Mutating a minibinder against a bacterial RidA family protein

Target, a bacterial RidA family protein: MAGKKVFFTQRAPEPKGPYSQAVIHDGLLYISGQVPVDPASGELVRGTIEEETEAVLNNIKFITEEAGADMDCVLKVTCYLADIHDFPRFNQMYEKYFAQYPPARSTLQAGKLPLDVQVEMDAIVALPSRKPRFSRSQSSRPRGKERLNNKK

Starting binder, 82 residues: GGLSEEELEEILEEQEEELEEFLEDLEELAERVKDRRDKNSVRFAIEMARFSLLMIKEGIPADEEILEMIREKIERVRKALQ

Structure prediction before any mutation:
């Protein structure tokens, strides 16, 4: 239990039960299963498998970014489909988020998904080092001669 | 309504032949492509084509939009290798 930290951002749906949106331990971010909920309205996205997949992947993306990483840092996803025959259409949307460095992946058909959604996904993300990062904005550079390191 | 059994069988056979040709092309491209994004695009297309063939064996026609997307990926990657 030492070193575990609960993570939460308002950019993604609030947990509606006894679980964390995500947790951090040892430089890893563990994201709870995301369903196609629009975080701004709190409502389900009902539509095509592509639209629901987009909503799920956006929620994962928002949590990942708010934790200081990006989607290229995602190590593993688990994809739960209500109907495995949706896989090619799911995969078409999925590819838009993971074109460069696809994570490890499991995909399976669930017996039933919460809220009768078509897709749910969880993820594990590698968080960047906590070393200082020197970022130089060309429009607001500090006085002096500091050089900023590349992001990690 | 819907398609007759004969019409469905013809669609499935035609799509199966096309998907098998796509897979031959994609697998050849996968060996030649060096760019990471293009390699991954080809790998995604292979996965989609293989799954569509499984659907066809179950009597389920592939989505025409998926077939067109695969065709466009093959053409784009092939052109990039010229």
């Amino acid at each position: 239990m030492a070193g575990k930290k609960v993570f939460f951002t308002q950019r993604a749906p609030e947990p509606k039960g006894p679980y964390s949106q995500a947790v951090i331990h040892d430089g890893l971010l563990y994201i709870s299963g995301q369903v196609p909920v629009d975080p701004a309205s709190g409502e389900l996205v009902r539509g095509t498998i592509e639209e629901e997949t987009e909503a799920v992947l956006n929620n994962i993306k928002f949590i990942t970014e708010e934790a200081g990483a990006d989607m290229d840092c995602v190590l593993k996803v688990t994809c739960y489909l209500a109907d495995i025959h949706d896989f090619p259409r799911f995969n078409q949307m999925y590819e838009k988020y993971f074109a460069q460095y696809p994570p490890a992946r499991s995909t399976l058909q669930a017996g039933k998904l919460p809220l009768d959604v078509q897709v749910e996904m969880d993820a594990i993300v590698a968080l960047p080092s906590r070393k200082p990062r020197f970022s130089r904005s060309q429009s607001s550079r500090p006085r002096g001669k500091e050089r900023l390191n590349n992001k990690k | 309504g819907g398609l007759s059994e004969e019409e469905l069988e013809e669609i499935l056979e035609e799509q199966e032949e096309e998907l098998e040709e796509f897979l031959e092309d994609l697998e050849e491209l996968a060996e030649r492509v060096k760019d990471r994004r293009d390699k991954n695009s080809v790998r995604f297309a292979i996965e989609m084509a293989r799954f569509s063939l499984l659907m066809i064996k179950e009597g389920i026609p592939a989505d025409e939009e998926i077939l067109e997307m695969i065709r466009e990926k093959i053409e784009r990657v092939r052109k990039a290798l010229q």

All structures and binding effects here are computed estimates that no experiment has checked.

Q: Binder residue F44, on helix 2, packs against the target's N91, Y94 and E95. What does F44Y do?

A: Predicted affinity rises, and the mutation is kept. Y44 retains those contacts, packs against target F98 and hydrogen bonds to its backbone, while binder M48 gains contact with target P88. The added hydroxyl probably anchors a ring that already fits.

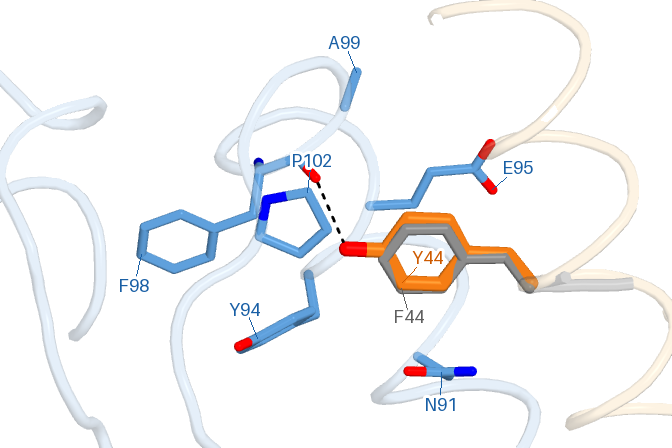
F44Y beside target N91, Y94, E95 and F98, with the old side chain gray, the new one orange and target residues blue. Each close-up shows one of several predicted models, with close polar atoms joined by dashes; a bond that most other predictions lack is treated as absent in the text.

Q: How does Y44D fare, replacing the tyrosine that touches target N91, Y94, E95 and F98?

A: It ranks far worse than the best design so far, with no reliable binding pose. Aspartate likely sacrifices the ring's packing and brings negative charge near E95.

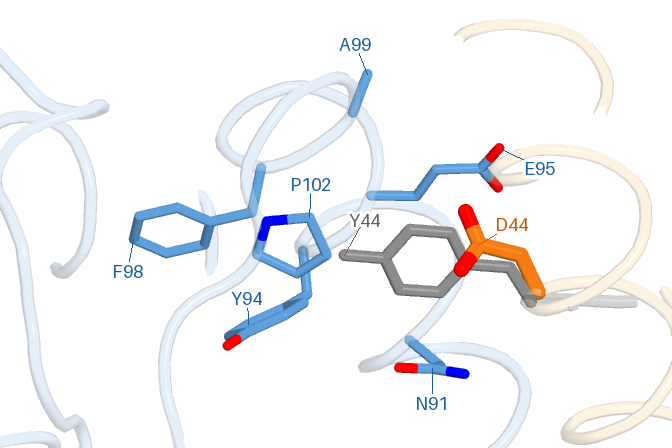
Y44D overlaid on the earlier pose, with target N91, Y94, E95 and F98.

Q: E58, on binder helix 2, hydrogen bonds to target H85. What happens with E58K?

A: Predicted affinity falls steeply, and the binder cannot be placed with confidence. The histidine may need a hydrogen bond acceptor here, which lysine cannot supply.

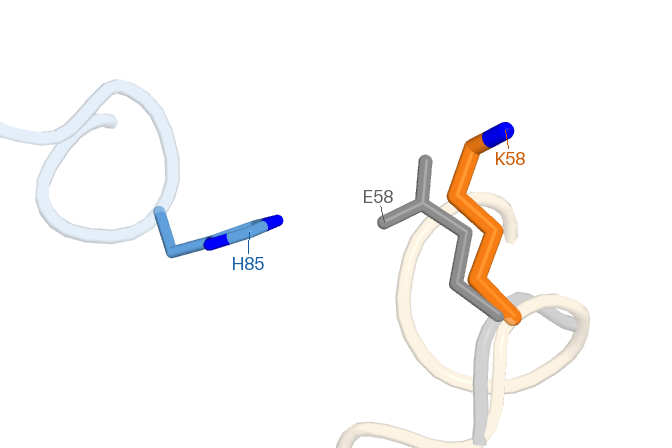
E58K overlaid on the earlier pose, with target H85.

Q: Binder R36, on helix 2, lies against the target's loop residues Q100 and Y101 and hydrogen bonds to Y101. What about R36E?

A: The variant ranks much worse. E36 only grazes target A99, and binder Y44 stops packing against F98. Glutamate seems to lack the reach and donor groups that let arginine hold this loop.

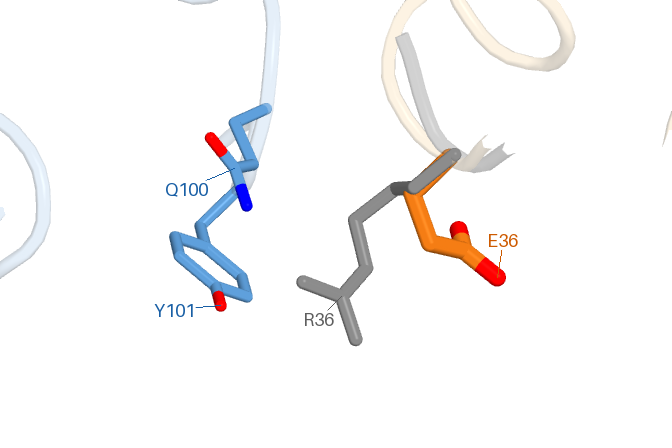
R36E with target Q100 and Y101.

Q: S41, on binder helix 2, just brushes target E95. How does S41D compare?

A: Predicted affinity drops sharply, and no dependable pose emerges. Even a marginal position can matter, probably because aspartate sets one negative charge beside another.

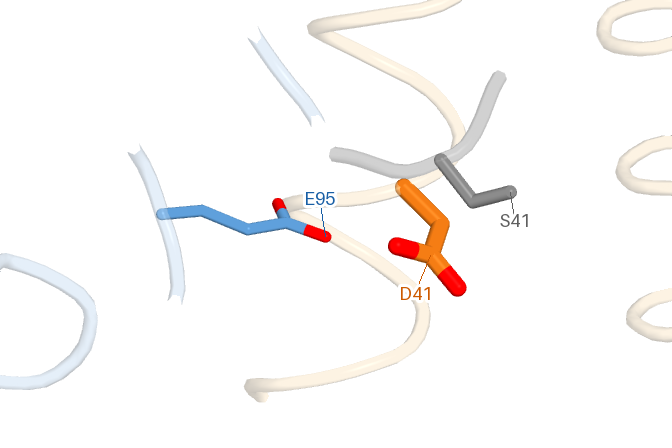
S41D with target E95.

Q: Binder E47, on helix 2, packs against target F87, hydrogen bonds to N91 and forms a salt bridge with R105. What does E47P do?

A: It ranks far worse and leaves the pose uncertain. Proline can make neither polar interaction and may also distort the helix.

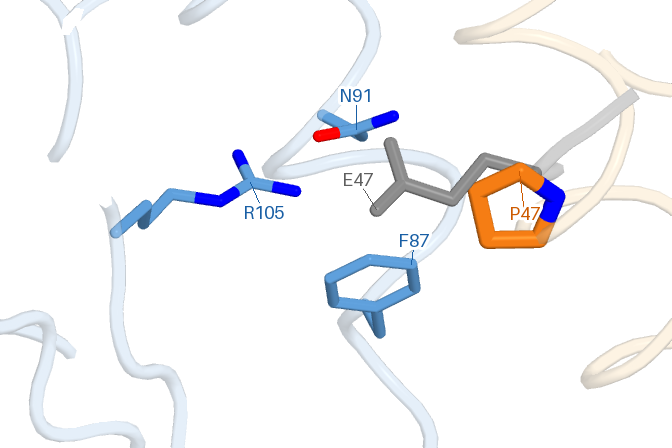
E47P with target F87, N91 and R105.

Q: And E47M, replacing the same partner of target F87, N91 and R105?

A: Predicted affinity again falls a long way, with no trustworthy pose. Methionine suits helices and is similar in size to glutamate, so the missing carboxylate is the likely cause.

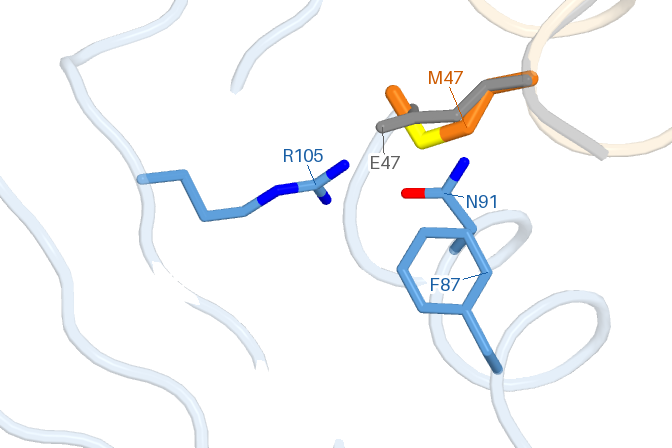
E47M overlaid on the earlier pose, with target F87, N91 and R105.

Q: N40, on binder helix 2, hydrogen bonds to the backbone of target A99 and Q100 and rests against P102. How does N40S fare?

A: This variant ranks much worse and has no convincing pose. Serine is polar but probably too short to reproduce the amide's two backbone bonds.

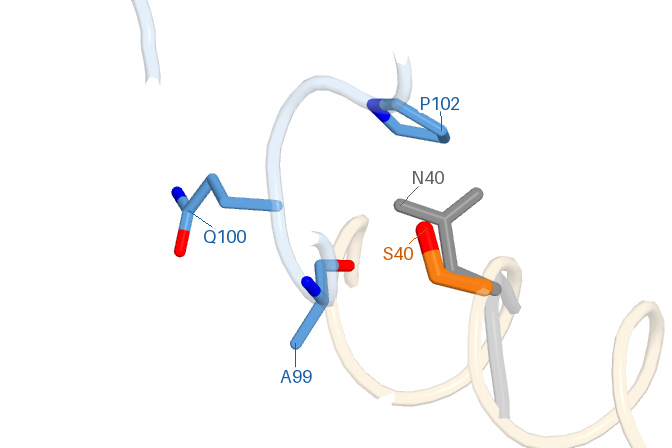
N40S overlaid on the earlier pose, with target A99, Q100 and P102.

Q: What if N40F replaces that asparagine beside target A99, Q100 and P102?

A: The fall in predicted affinity is large, and the binder's placement is unresolved. Phenylalanine's ring cannot make those hydrogen bonds and may crowd the loop.

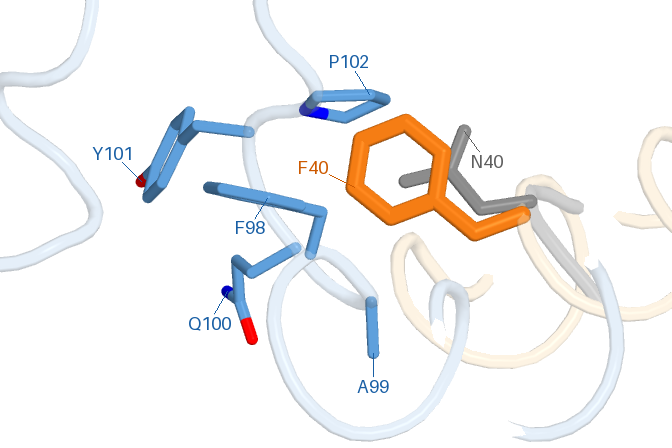
N40F overlaid on the earlier pose, with the target loop from F98 to P102.

Q: Binder E47 contacts target F87, N91 and R105. What comes of E47D?

A: It ranks far worse, without a credible pose. Aspartate keeps the charge but is one carbon shorter. All three replacements together suggest that this site needs both charge and reach.

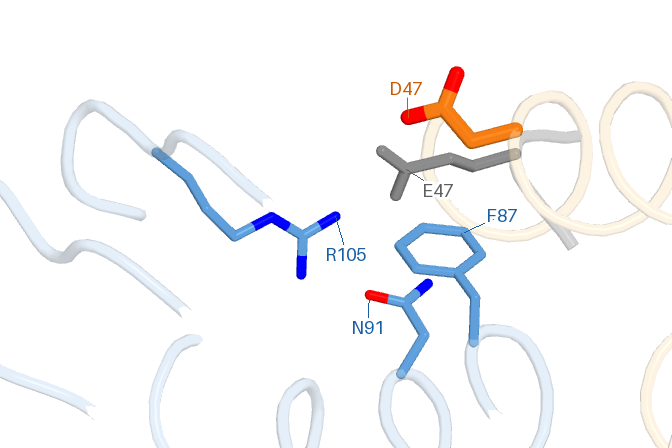
E47D with target F87, N91 and R105.

Q: M69, on binder helix 3, makes only faint contact with target Q92. What does M69N do?

A: Predicted affinity rises, making F44Y+M69N the best design so far. N69 packs against Q92 and hydrogen bonds to it. Binder M48 also gains contact with Q92, though Y44 loses its packing on F98. An amide appears to partner the glutamine better than a loosely placed methionine.

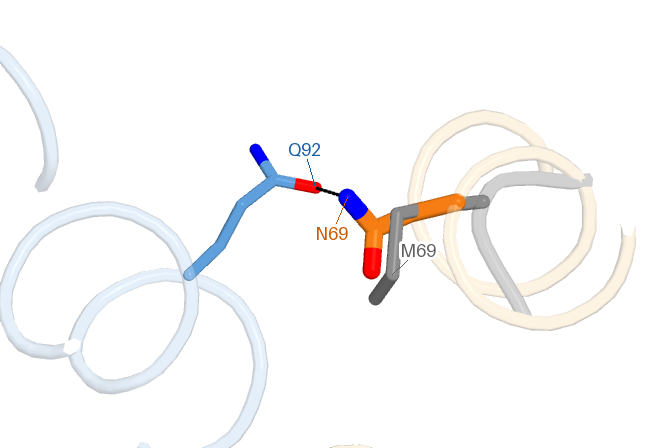
M69N with target Q92.

Q: Binder K73, on helix 3, forms a salt bridge with target E95. How does K73Y compare?

A: It ranks much worse, and the modeled pose is unreliable. Tyrosine removes the positive charge that presumably helps the binder sit against E95.

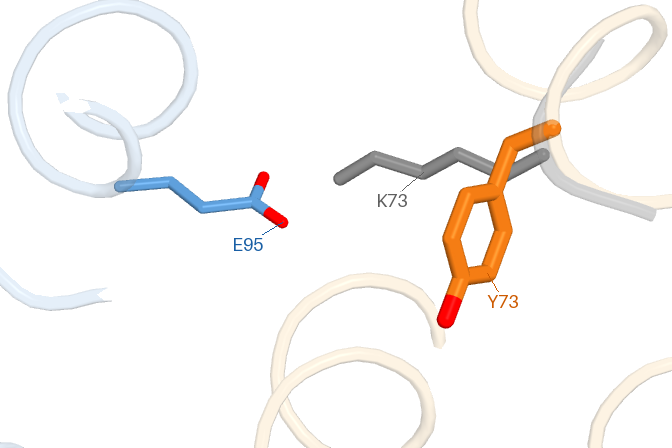
K73Y overlaid on the earlier pose, with target E95.

Q: I60, in a binder loop, packs against target H85. What happens with I60V?

A: Predicted affinity is essentially unchanged, so I60 stays. The smaller valine hardly reaches H85, suggesting that close packing here contributes little.

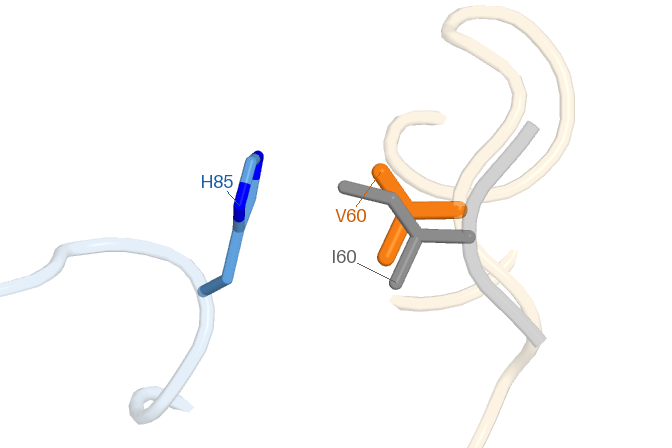
I60V with target H85.

Q: Binder N40 bonds to the backbone of target A99 and Q100 and touches P102. What about N40P?

A: The variant ranks far worse. P40 packs against Q100 and P102 but makes neither hydrogen bond, and binder R36 loses its packing on Q100 and Y101. As with serine and phenylalanine, losing the amide probably loosens the hold on this loop.

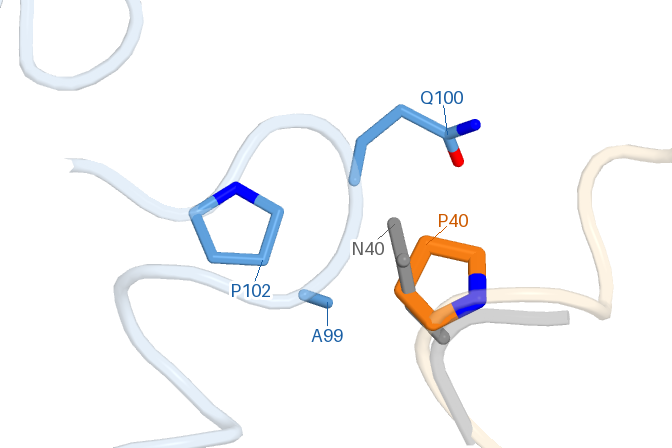
N40P with target A99, Q100 and P102.

Q: M55, on binder helix 2, lies against target H85 and P88. How does M55F fare?

A: It ranks about level with the best design so far, and M55 is retained. F55 keeps both contacts and adds target I84, and binder Y44 regains packing on F98. However, binder F51 loses I84 and P88, so the gains and losses may cancel.

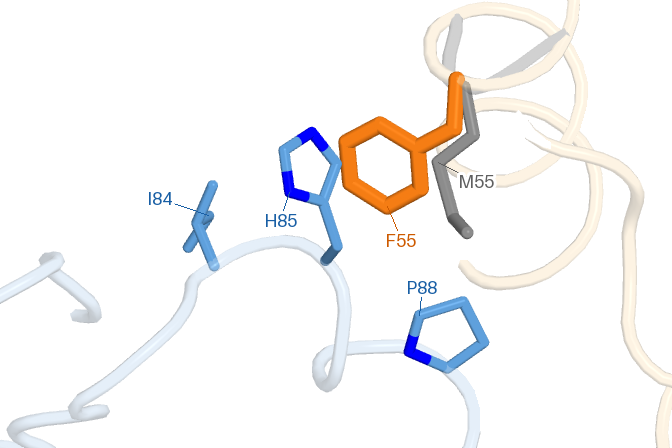
M55F with target I84, H85 and P88.

Q: Binder M48, on helix 2, packs against target P88, N91 and Q92. What does M48N do?

A: Predicted affinity rises, and the mutation is carried forward. N48 gives up Q92 but still packs against P88 and N91, and it hydrogen bonds to N91 and the backbone of P88. The amide likely satisfies polar groups that methionine merely covered.

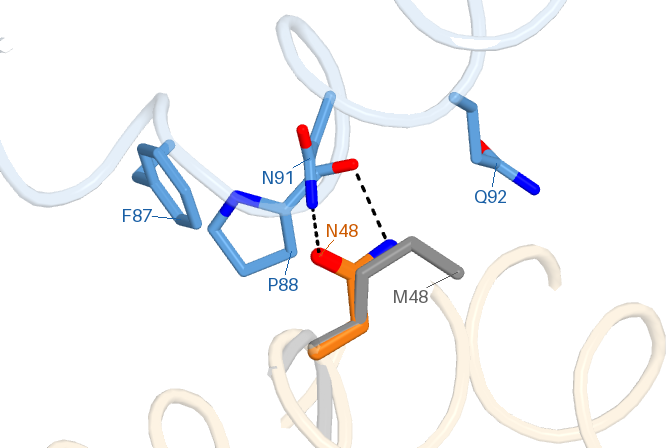
M48N with target F87, P88, N91 and Q92.

Q: Which design is best overall?

A: F44Y+M48N+M69N ranks far better than the starting binder and has a confidently predicted interface. In this model, binder N69 touches target Q92 without the earlier hydrogen bond. Binder R37 hydrogen bonds to target Q100, binder D63 forms a salt bridge with target R89, and binder E65 sits near the like-charged target E50.

Final sequence: GGLSEEELEEILEEQEEELEEFLEDLEELAERVKDRRDKNSVRYAIENARFSLLMIKEGIPADEEILENIREKIERVRKALQ

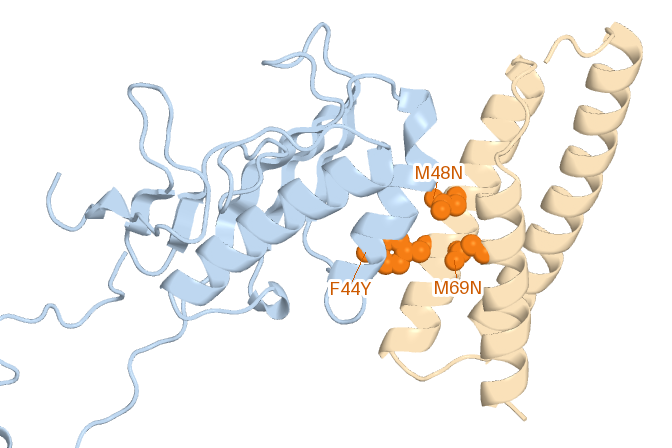
The final complex, with the target pale blue, the binder pale orange and the side chains changed by F44Y+M48N+M69N as orange spheres.

Q: What does this target want from a binder?

A: The predictions favor well-matched polar side chains around aromatic packing, mostly on binder helix 2. R36 and N40 hold the target's A99 to P102 loop, where a long donor and an amide suit best. Position 44 favors tyrosine, which packs on the target helix and bonds to the F98 backbone. Position 47 needs glutamate's length and charge for target N91 and R105, and position 58 favors an acceptor for target H85. Asparagine is preferred to methionine at 48 and 69, facing target P88, N91 and Q92, while lysine at 73 complements target E95.

Binder F51 covers target I84, H85, F87 and P88, though no variant tests it directly. Nearby, positions 55 and 60 tolerate modest hydrophobic swaps without predicted gain. The models argue against aspartate at 41 or 44 near target E95, charge reversal at 36 or 58, tyrosine at 73, and proline or other replacements that give up the polar bonds at 40 and 47.